The target is a nucleotidyltransferase from Bacillales.

Target sequence: MPRMAAEGTILKDTDGFIISVKNEAQRLLDAGPEGWPKDTVDIKRYFITDALEDFLGSSYRAEDLFIAGTLAELISEFYLRTNGQWIGASKWVVRALKRFNGEFADNFVEAFDSFYRTGDKSKIVSLADEVLHPYGGRLFAGFSIGKDQAYSRNC

Starting binder sequence: DKEQIKEILDVIKEIIEAFKERGNEEDLFEFLKKLAKAIKSILGPDYDIRAVRQKPIRTSGKTVSYIIITITKPKDNNTFSLKFVFEDDQ

Computed backbone of the complex, before any changes:
């Protein structure tokens, strides 16, 4: 009967489908996200540069504490995505960093721990310049804010 | 049939929960779009699957957003959905 054949086919296809879905999901996880196009890399370089200039230009600790938080997000995002890695959220940011590069992860944590305990900005600045260096370093593009991407951090 | 589609959605839910620990909402949606495209290719013409993201809505000091995975069996006009809610206290 066509109905019995269809039901049997559905059951067999469902079992093979489940295995195929699990395999594909694992392959997508291992492959990482799509690489950022050059325009996105440049916008993210600008966002890091802009936050660094705010950080270096500030001497008000209350503001510095929150600018450092912004830098932690921007630097980790930039490092992970430019190295083809999925970004973590919250506690998973450090876990993603450690999984990919333990030495960098230790330096990342040390840079922010040092700043929050002592006010020393130098390790955060060095870290930012380190991740930017392979892509041309800091990008100062303040006068090019006419494009939404160059102006908006939500891109 | 309904039970088989429910098994498929349970696997998708497990994958999403595992990914949720590793990624943020943007990564999750990018991953889900790729997964839905792959699943659509595996499912064949009897089913349609898509992932959609609804714009965030601010409610009572919270930002709430949704990612919705929908599987439709067009011949029977049946729709099965998983809805993932993201809340961010402000």
């Amino acid at each position: 009967m066509p109905r019995m054949a269809a039901e049997g086919t559905i059951l067999k296809d469902t079992d093979g489908f489940i295995i195929s879905v699990k395999n594909e999901a694992q392959r997508l996880l291992d492959a990482g996200p799509e690489g950022w196009p050059k325009d996105t890399v440049d916008i993210k370089r600008y966002f890091i540069t802009d936050a660094l200039e705010d950080f270096l230009g500030s001497s008000y600790r209350a503001e510095d504490l929150f600018i450092a938080g912004t830098l932690a997000e921007l630097i980790s995002e930039f490092y992970l995505r430019t190295n083809g890695q999925w970004i973590g959220a919250s506690k998973w940011v450090v876990r993603a960093l450690k999984r990919f590069n333990g030495e960098f992860a230790d330096n990342f944590v040390e840079a922010f721990d040092s700043f929050y305990r002592t006010g020393d900005k130098s390790k955060i600045v060095s870290l930012a310049d380190e991740v930017l260096h392979p892509y041309g370093g800091r990008l100062f593009a303040g006068f090019s804010i006419g494009k939404d991407q160059a102006y908006s951090r939500n891109c | 049939d309904k039970e088989q589609i429910k098994e498929i959605l349970d696997v998708i839910k497990e994958i999403i929960e595992a990914f949720k620990e590793r990624g943020n909402e943007e990564d999750l949606f990018e991953f889900l779009k790729k997964l839905a495209k792959a699943i659509k290719s595996i499912l064949g013409p009897d089913y349609d699957i898509r992932a959609v993201r609804q714009k965030p809505i601010r409610t009572s000091g919270k930002t709430v957003s949704y990612i919705i995975i929908t599987i439709t069996k067009p011949k029977d006009n049946n729709t099965f959905s998983l809805k993932f809610v993201f809340e961010d206290d402000q």

All structures and outcomes here are computed predictions, not laboratory measurements.

## Variant 1

Q: Binder V11 rests against target I18 and K22, binder N24 grazes target I87 and A89, and binder L43 meets target F17. What do V11I, N24S and L43F do together?

A: The modelled interface deteriorates sharply, and the starting design remains the running best. The variant has no reliable placement on the target. Larger side chains at 11 and 43 may crowd the interface, but no single substitution can be blamed.

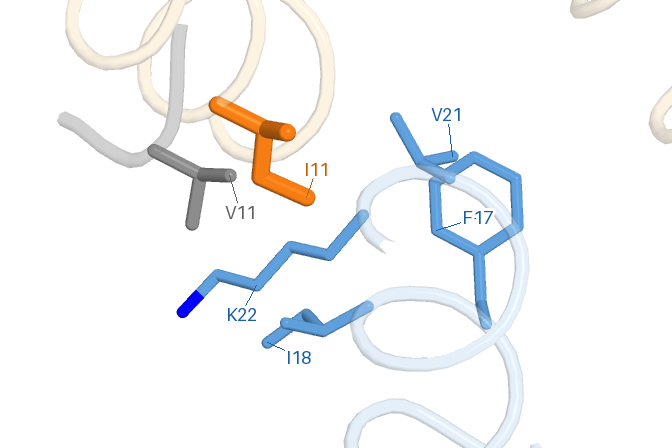
Binder V11I, with the old side chain gray, the new one orange, and target F17, I18, V21 and K22 blue. The close-ups each come from a single predicted structure, whose polar contacts are dashed; a bond that most other predictions lack is treated as absent in the text.

## Variant 2

Q: Binder E21 touches target W92 and hydrogen-bonds to it through its own backbone, while binder L35 lies against target A25 and L28. How does E21K with L35E fare?

A: Predicted affinity is far lower, and both are dropped. No dependable binding geometry emerges. A likely cause is the cost of burying E35's charge against a nonpolar patch, though E21K may contribute.

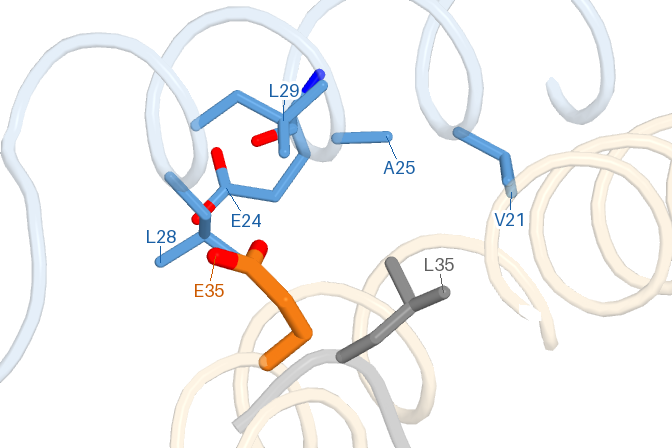
Binder L35E, overlaid on the earlier design's pose, with target A25, L28 and L29.

## Variant 3

Q: In the binder's first helix, Q4 contacts target I10 and L11, I15 contacts target A25, and E21 contacts target W92. What follows from Q4I, I15S and E21A?

A: Predicted affinity is essentially unchanged, so the running best stays. The binder shifts: I4 meets target T14, while S15 and A21 only brush their partners. The original side chains seem dispensable, although the shift may mask some losses.

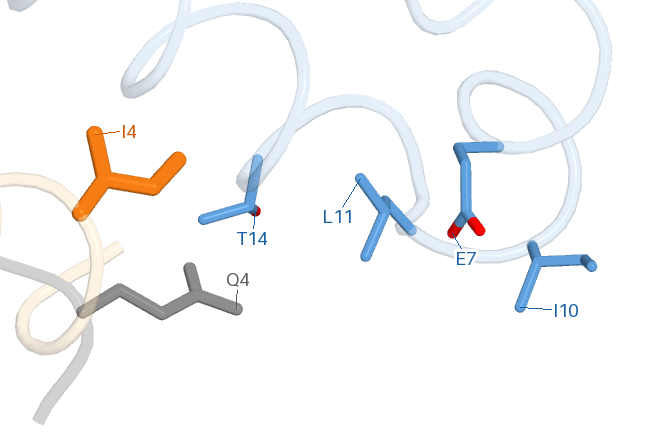
Binder Q4I with target I10, L11 and T14.

## Variant 4

Q: Binder I8 touches target F17, and loop residue N24 skims target I87 and A89. In the binder's second helix, F31 nestles among target A25, L28, L29 and W86. What happens with I8M, N24F and F31A?

A: The variant underperforms badly in silico and is discarded. Its placement is too uncertain to read contacts. Removing the F31 ring plausibly leaves a hydrophobic cavity, but the other substitutions could also matter.

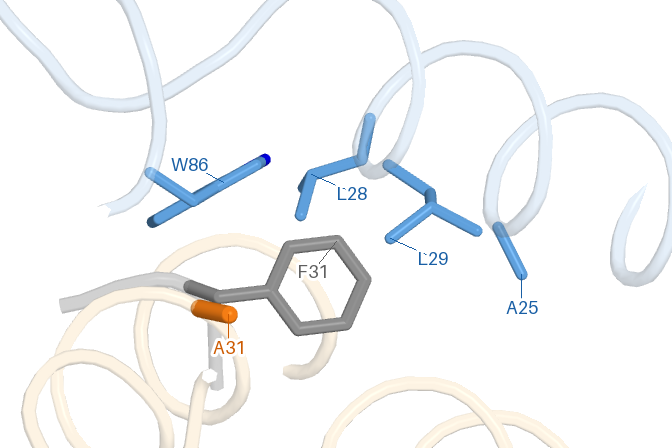
Binder F31A with target A25, L28, L29 and W86.

## Variant 5

Q: Binder D27 forms a salt bridge with target R81, touches target W86 and I87, and hydrogen-bonds to the I87 backbone. Binder L35 contacts target A25 and L28. What is the effect of D27N with L35M?

A: The variant is predicted to bind more weakly and is not kept. It finds no convincing placement. Neutral asparagine cannot form the salt bridge, which may explain the loss, though L35M clouds the comparison.

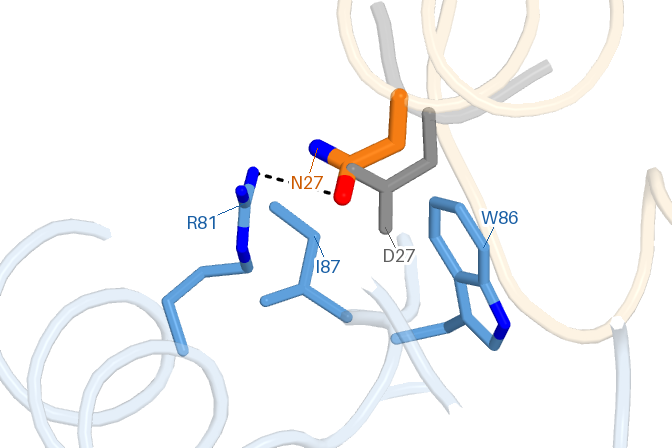
Binder D27N with target R81, W86 and I87.

## Variant 6

Q: What does D27A do alone, replacing the binder aspartate that engages target R81, W86 and I87?

A: Predicted affinity is lower, so D27 stays. The new contacts cannot be trusted, but the loss now belongs to one position. Both asparagine and alanine lack the carboxylate, suggesting that a negative charge beside target R81 matters.

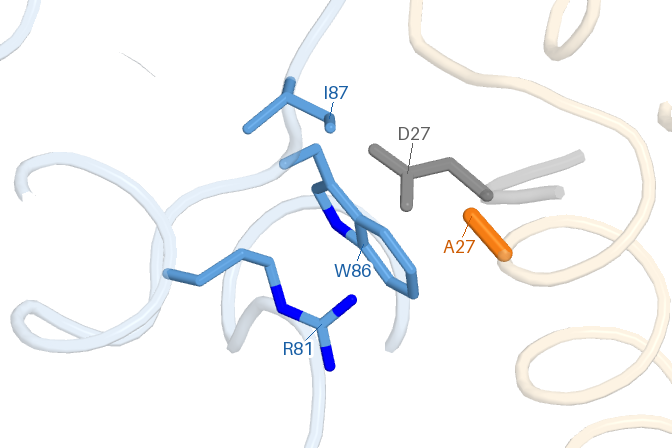
Binder D27A with target R81, W86 and I87.

## Variant 7

Q: Binder I42, in the second helix, sits against target F17 and S20. How does I42M compare?

A: The modelled interface improves, making this the running best. M42 keeps both partners and also reaches target E24. Its longer, unbranched side chain probably follows the target helix more closely.

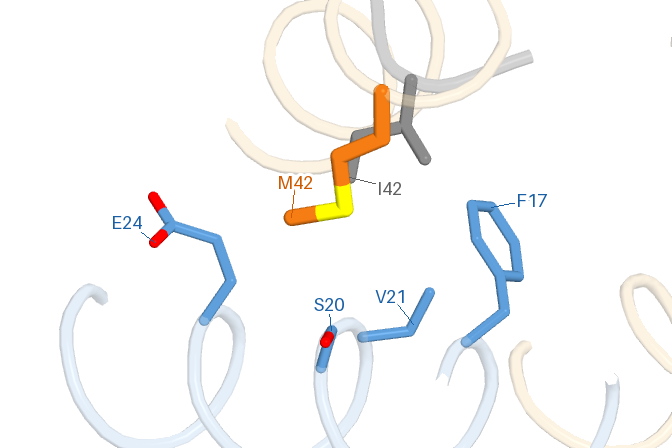
Binder I42M with target F17, S20, V21 and E24.

## Variant 8

Q: Binder E7 touches target T14, binder R22 lies on target W92 near the like-charged target R99, and binder A38 touches target E24. What do E7R, R22K and A38S bring?

A: This variant outperforms the running best in silico, and all three carry forward. Binder R7 keeps target T14, reaches I18 and forms a salt bridge with D15. Binder K22 stays on target W92, gains a backbone-to-backbone hydrogen bond with A89 and no longer has R99 close by. Binder S38 hydrogen-bonds to target E24. Better polar matching is the likely reason, with each share unknown.

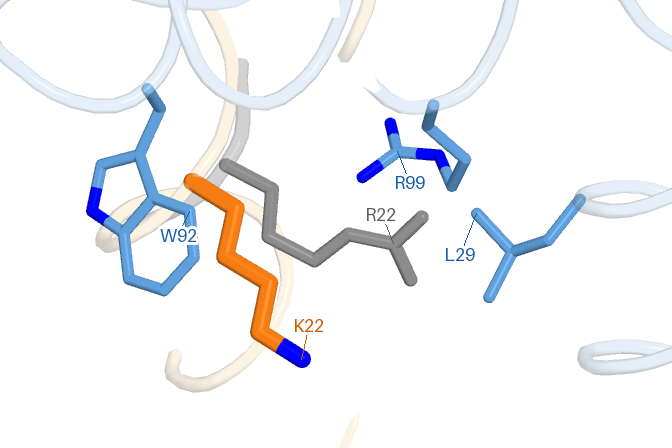
Binder R22K with target L29, W92 and R99.

## Variant 9

Q: Binder K34 runs along target L28, P33 and E34, forming a salt bridge with the last. What does K34M do?

A: The modelled interface holds level, and K34 is retained. M34 contacts target L28, P33 and W86. Its predecessor's salt bridge disappears, as does that between binder D27 and target R81, while binder N24 and D27 gain hydrogen bonds to the target G88 backbone. These changes may offset each other.

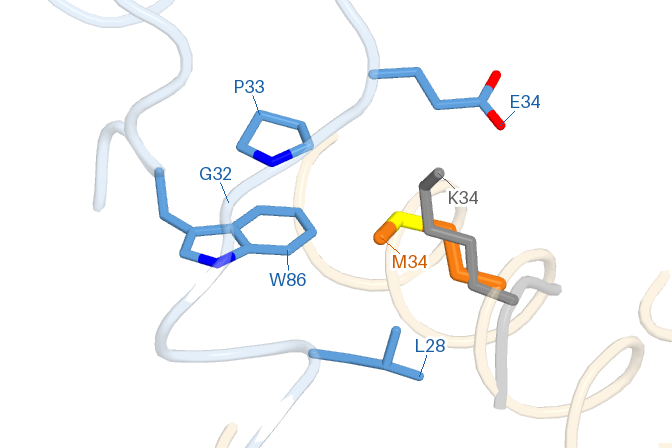
Binder K34M with target L28, P33, E34 and W86.

## Variant 10

Q: Binder I8, I15 and E21 contact target F17, A25 and W92, respectively. How do the aromatic substitutions I8F, I15W and E21W fare?

A: Predicted affinity is lower, and none is adopted. F8 adds target V21 and W15 adds target L29, while W21 leaves target W92 for L29 and W86. Binder Q4 loses target T14. The bulky rings may disturb the fit despite touching more residues.

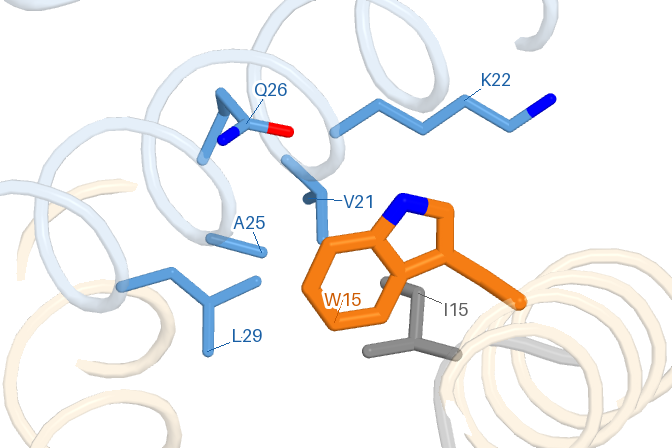
Binder I15W with target V21, A25 and L29.

## Variant 11

Q: Binder V11 contacts target I18 and K22, binder K34 pairs with target E34 beside L28 and P33, and binder I39 touches target V21. What comes of V11S, K34M and I39V?

A: The variant performs about equally in silico, leaving the running best in place. S11 keeps target I18, V39 keeps target V21, and M34 trades its salt bridge for contact with target W86. Binder E30 loses its polar links to target R81 and E34, but a new salt bridge from binder E14 to target K22 may help compensate.

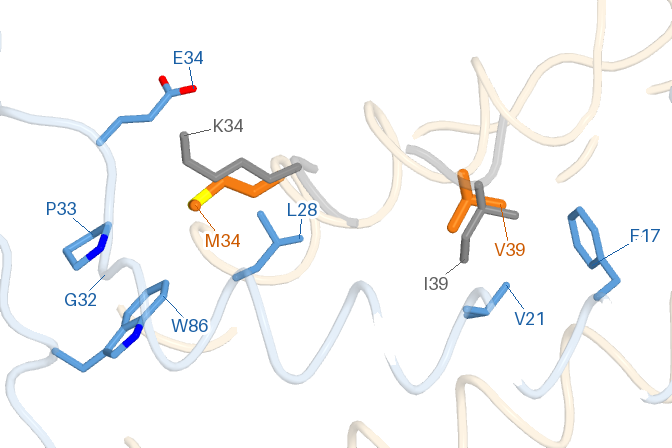
Binder K34M and I39V with target V21, L28, E34 and W86.

## Variant 12

Q: Binder E21 meets target W92, binder N24 meets target I87, and binder F31 spans target A25, L28, L29 and W86. What results from E21K, N24D and F31L?

A: The modelled interface deteriorates, so these are set aside. K21 keeps only the backbone hydrogen bond to target W92, D24 still touches target I87, and L31 loses target A25. Leucine may underfill the site, although its effect is not isolated.

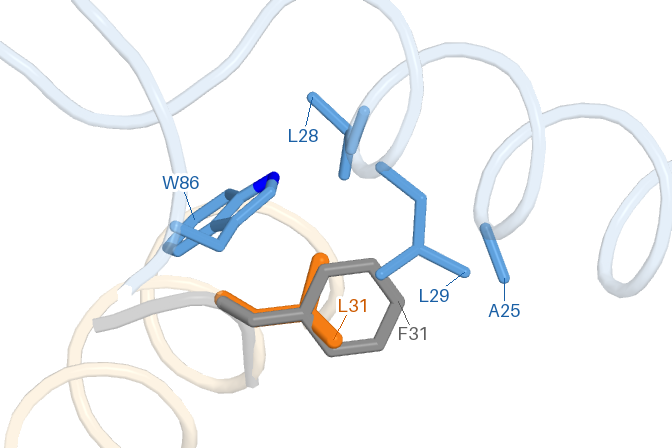
Binder F31L with target A25, L28, L29 and W86.

## Variant 13

Q: What does F31Q alone do where the binder's ring contacts target A25, L28, L29 and W86?

A: The variant is predicted to bind far more weakly, and F31 stays. Q31 retains only target W86, the binder shifts, and its K22 loses target A89 and W92. A polar amide seems a poor replacement for a ring in this hydrophobic site.

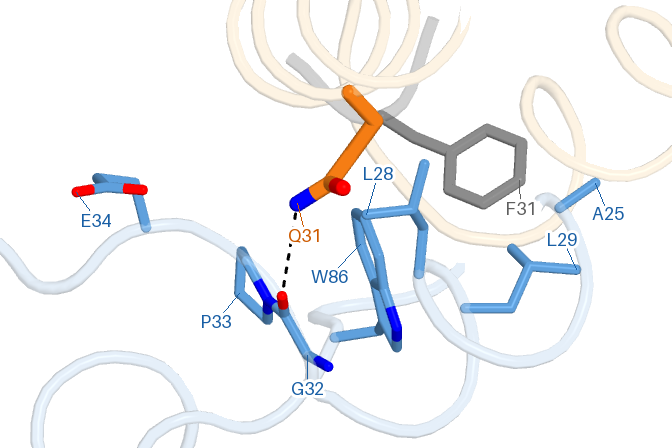
Binder F31Q with target A25, L28, L29 and W86.

## Variant 14

Q: Binder F19 lies against target L29 and W86, while G23 in the binder's loop scarcely reaches target I87, G88 and A89. What happens with F19L and G23L?

A: Predicted affinity is higher, and both join the running best. L19 keeps target L29, L23 takes up target W86, and binder V11 gains target V21. Two leucines may cover this surface better than one ring, but neither can be credited alone.

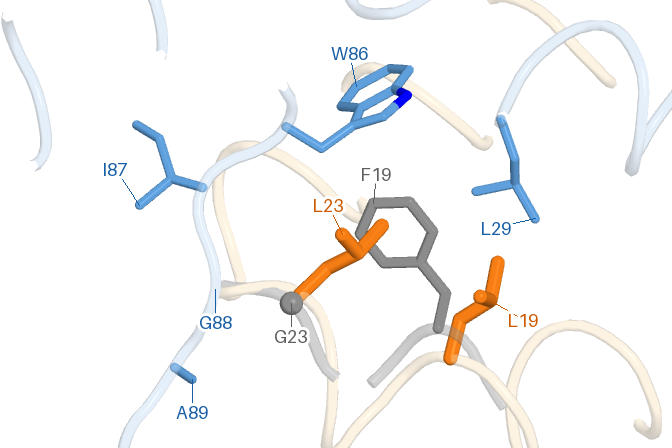
Binder G23L and F19L with target L29, W86 and I87.

## Variant 15

Q: Binder L19 touches target L29, binder F31 contacts target A25, L28, L29 and W86, and binder L43 touches target F17. How do L19F, F31W and L43V compare?

A: The variant underperforms in silico and is not kept. F19 still meets target L29, and V43 adds target I10. W31 hydrogen-bonds to the target A25 backbone but loses L29, and binder K22 loses its bond to target A89. Tryptophan may fit less well, though these mixed changes do not settle the cause.

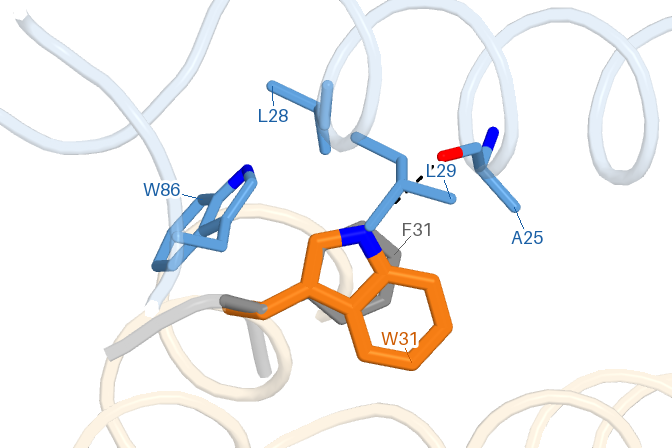
Binder F31W with target A25, L28, L29 and W86.

## What this target wants

The overall best is variant 14, which carries E7R, F19L, R22K, G23L, A38S and I42M and is predicted to bind far more tightly than the starting design.

Final binder sequence: DKEQIKRILDVIKEIIEALKEKLNEEDLFEFLKKLAKSIKSMLGPDYDIRAVRQKPIRTSGKTVSYIIITITKPKDNNTFSLKFVFEDDQ

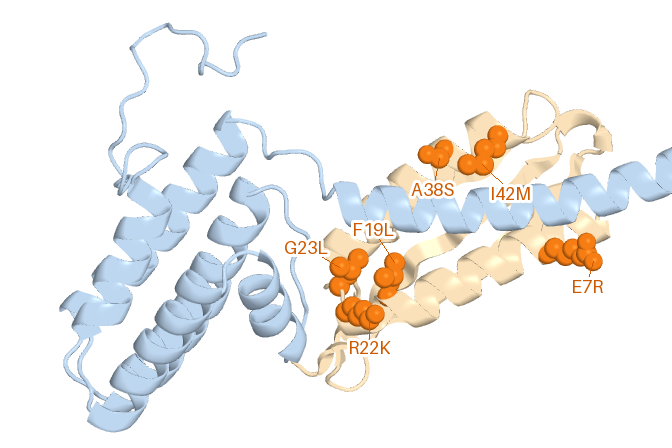
The final complex, with the target pale blue, the binder pale orange and side chains that differ from the start as orange spheres.

The predictions favor phenylalanine at binder position 31 against target A25, L28, L29 and W86, aspartate at 27 beside target R81 and I87, and methionine at 42 along target F17, S20 and E24. Single substitutions support each choice. Supported only as groups are binder leucines at 19 and 23 over target L29 and W86, and binder R7, K22 and S38, which make polar links to target D15, A89 and E24.

Binder positions 4, 34 and 39 appear more tolerant. The predictions argue against replacing F31, especially with a polar residue, or removing the charge at 27. With less certainty, they also disfavor a charge at 35 and several bulky aromatics added together along the binder's first helix.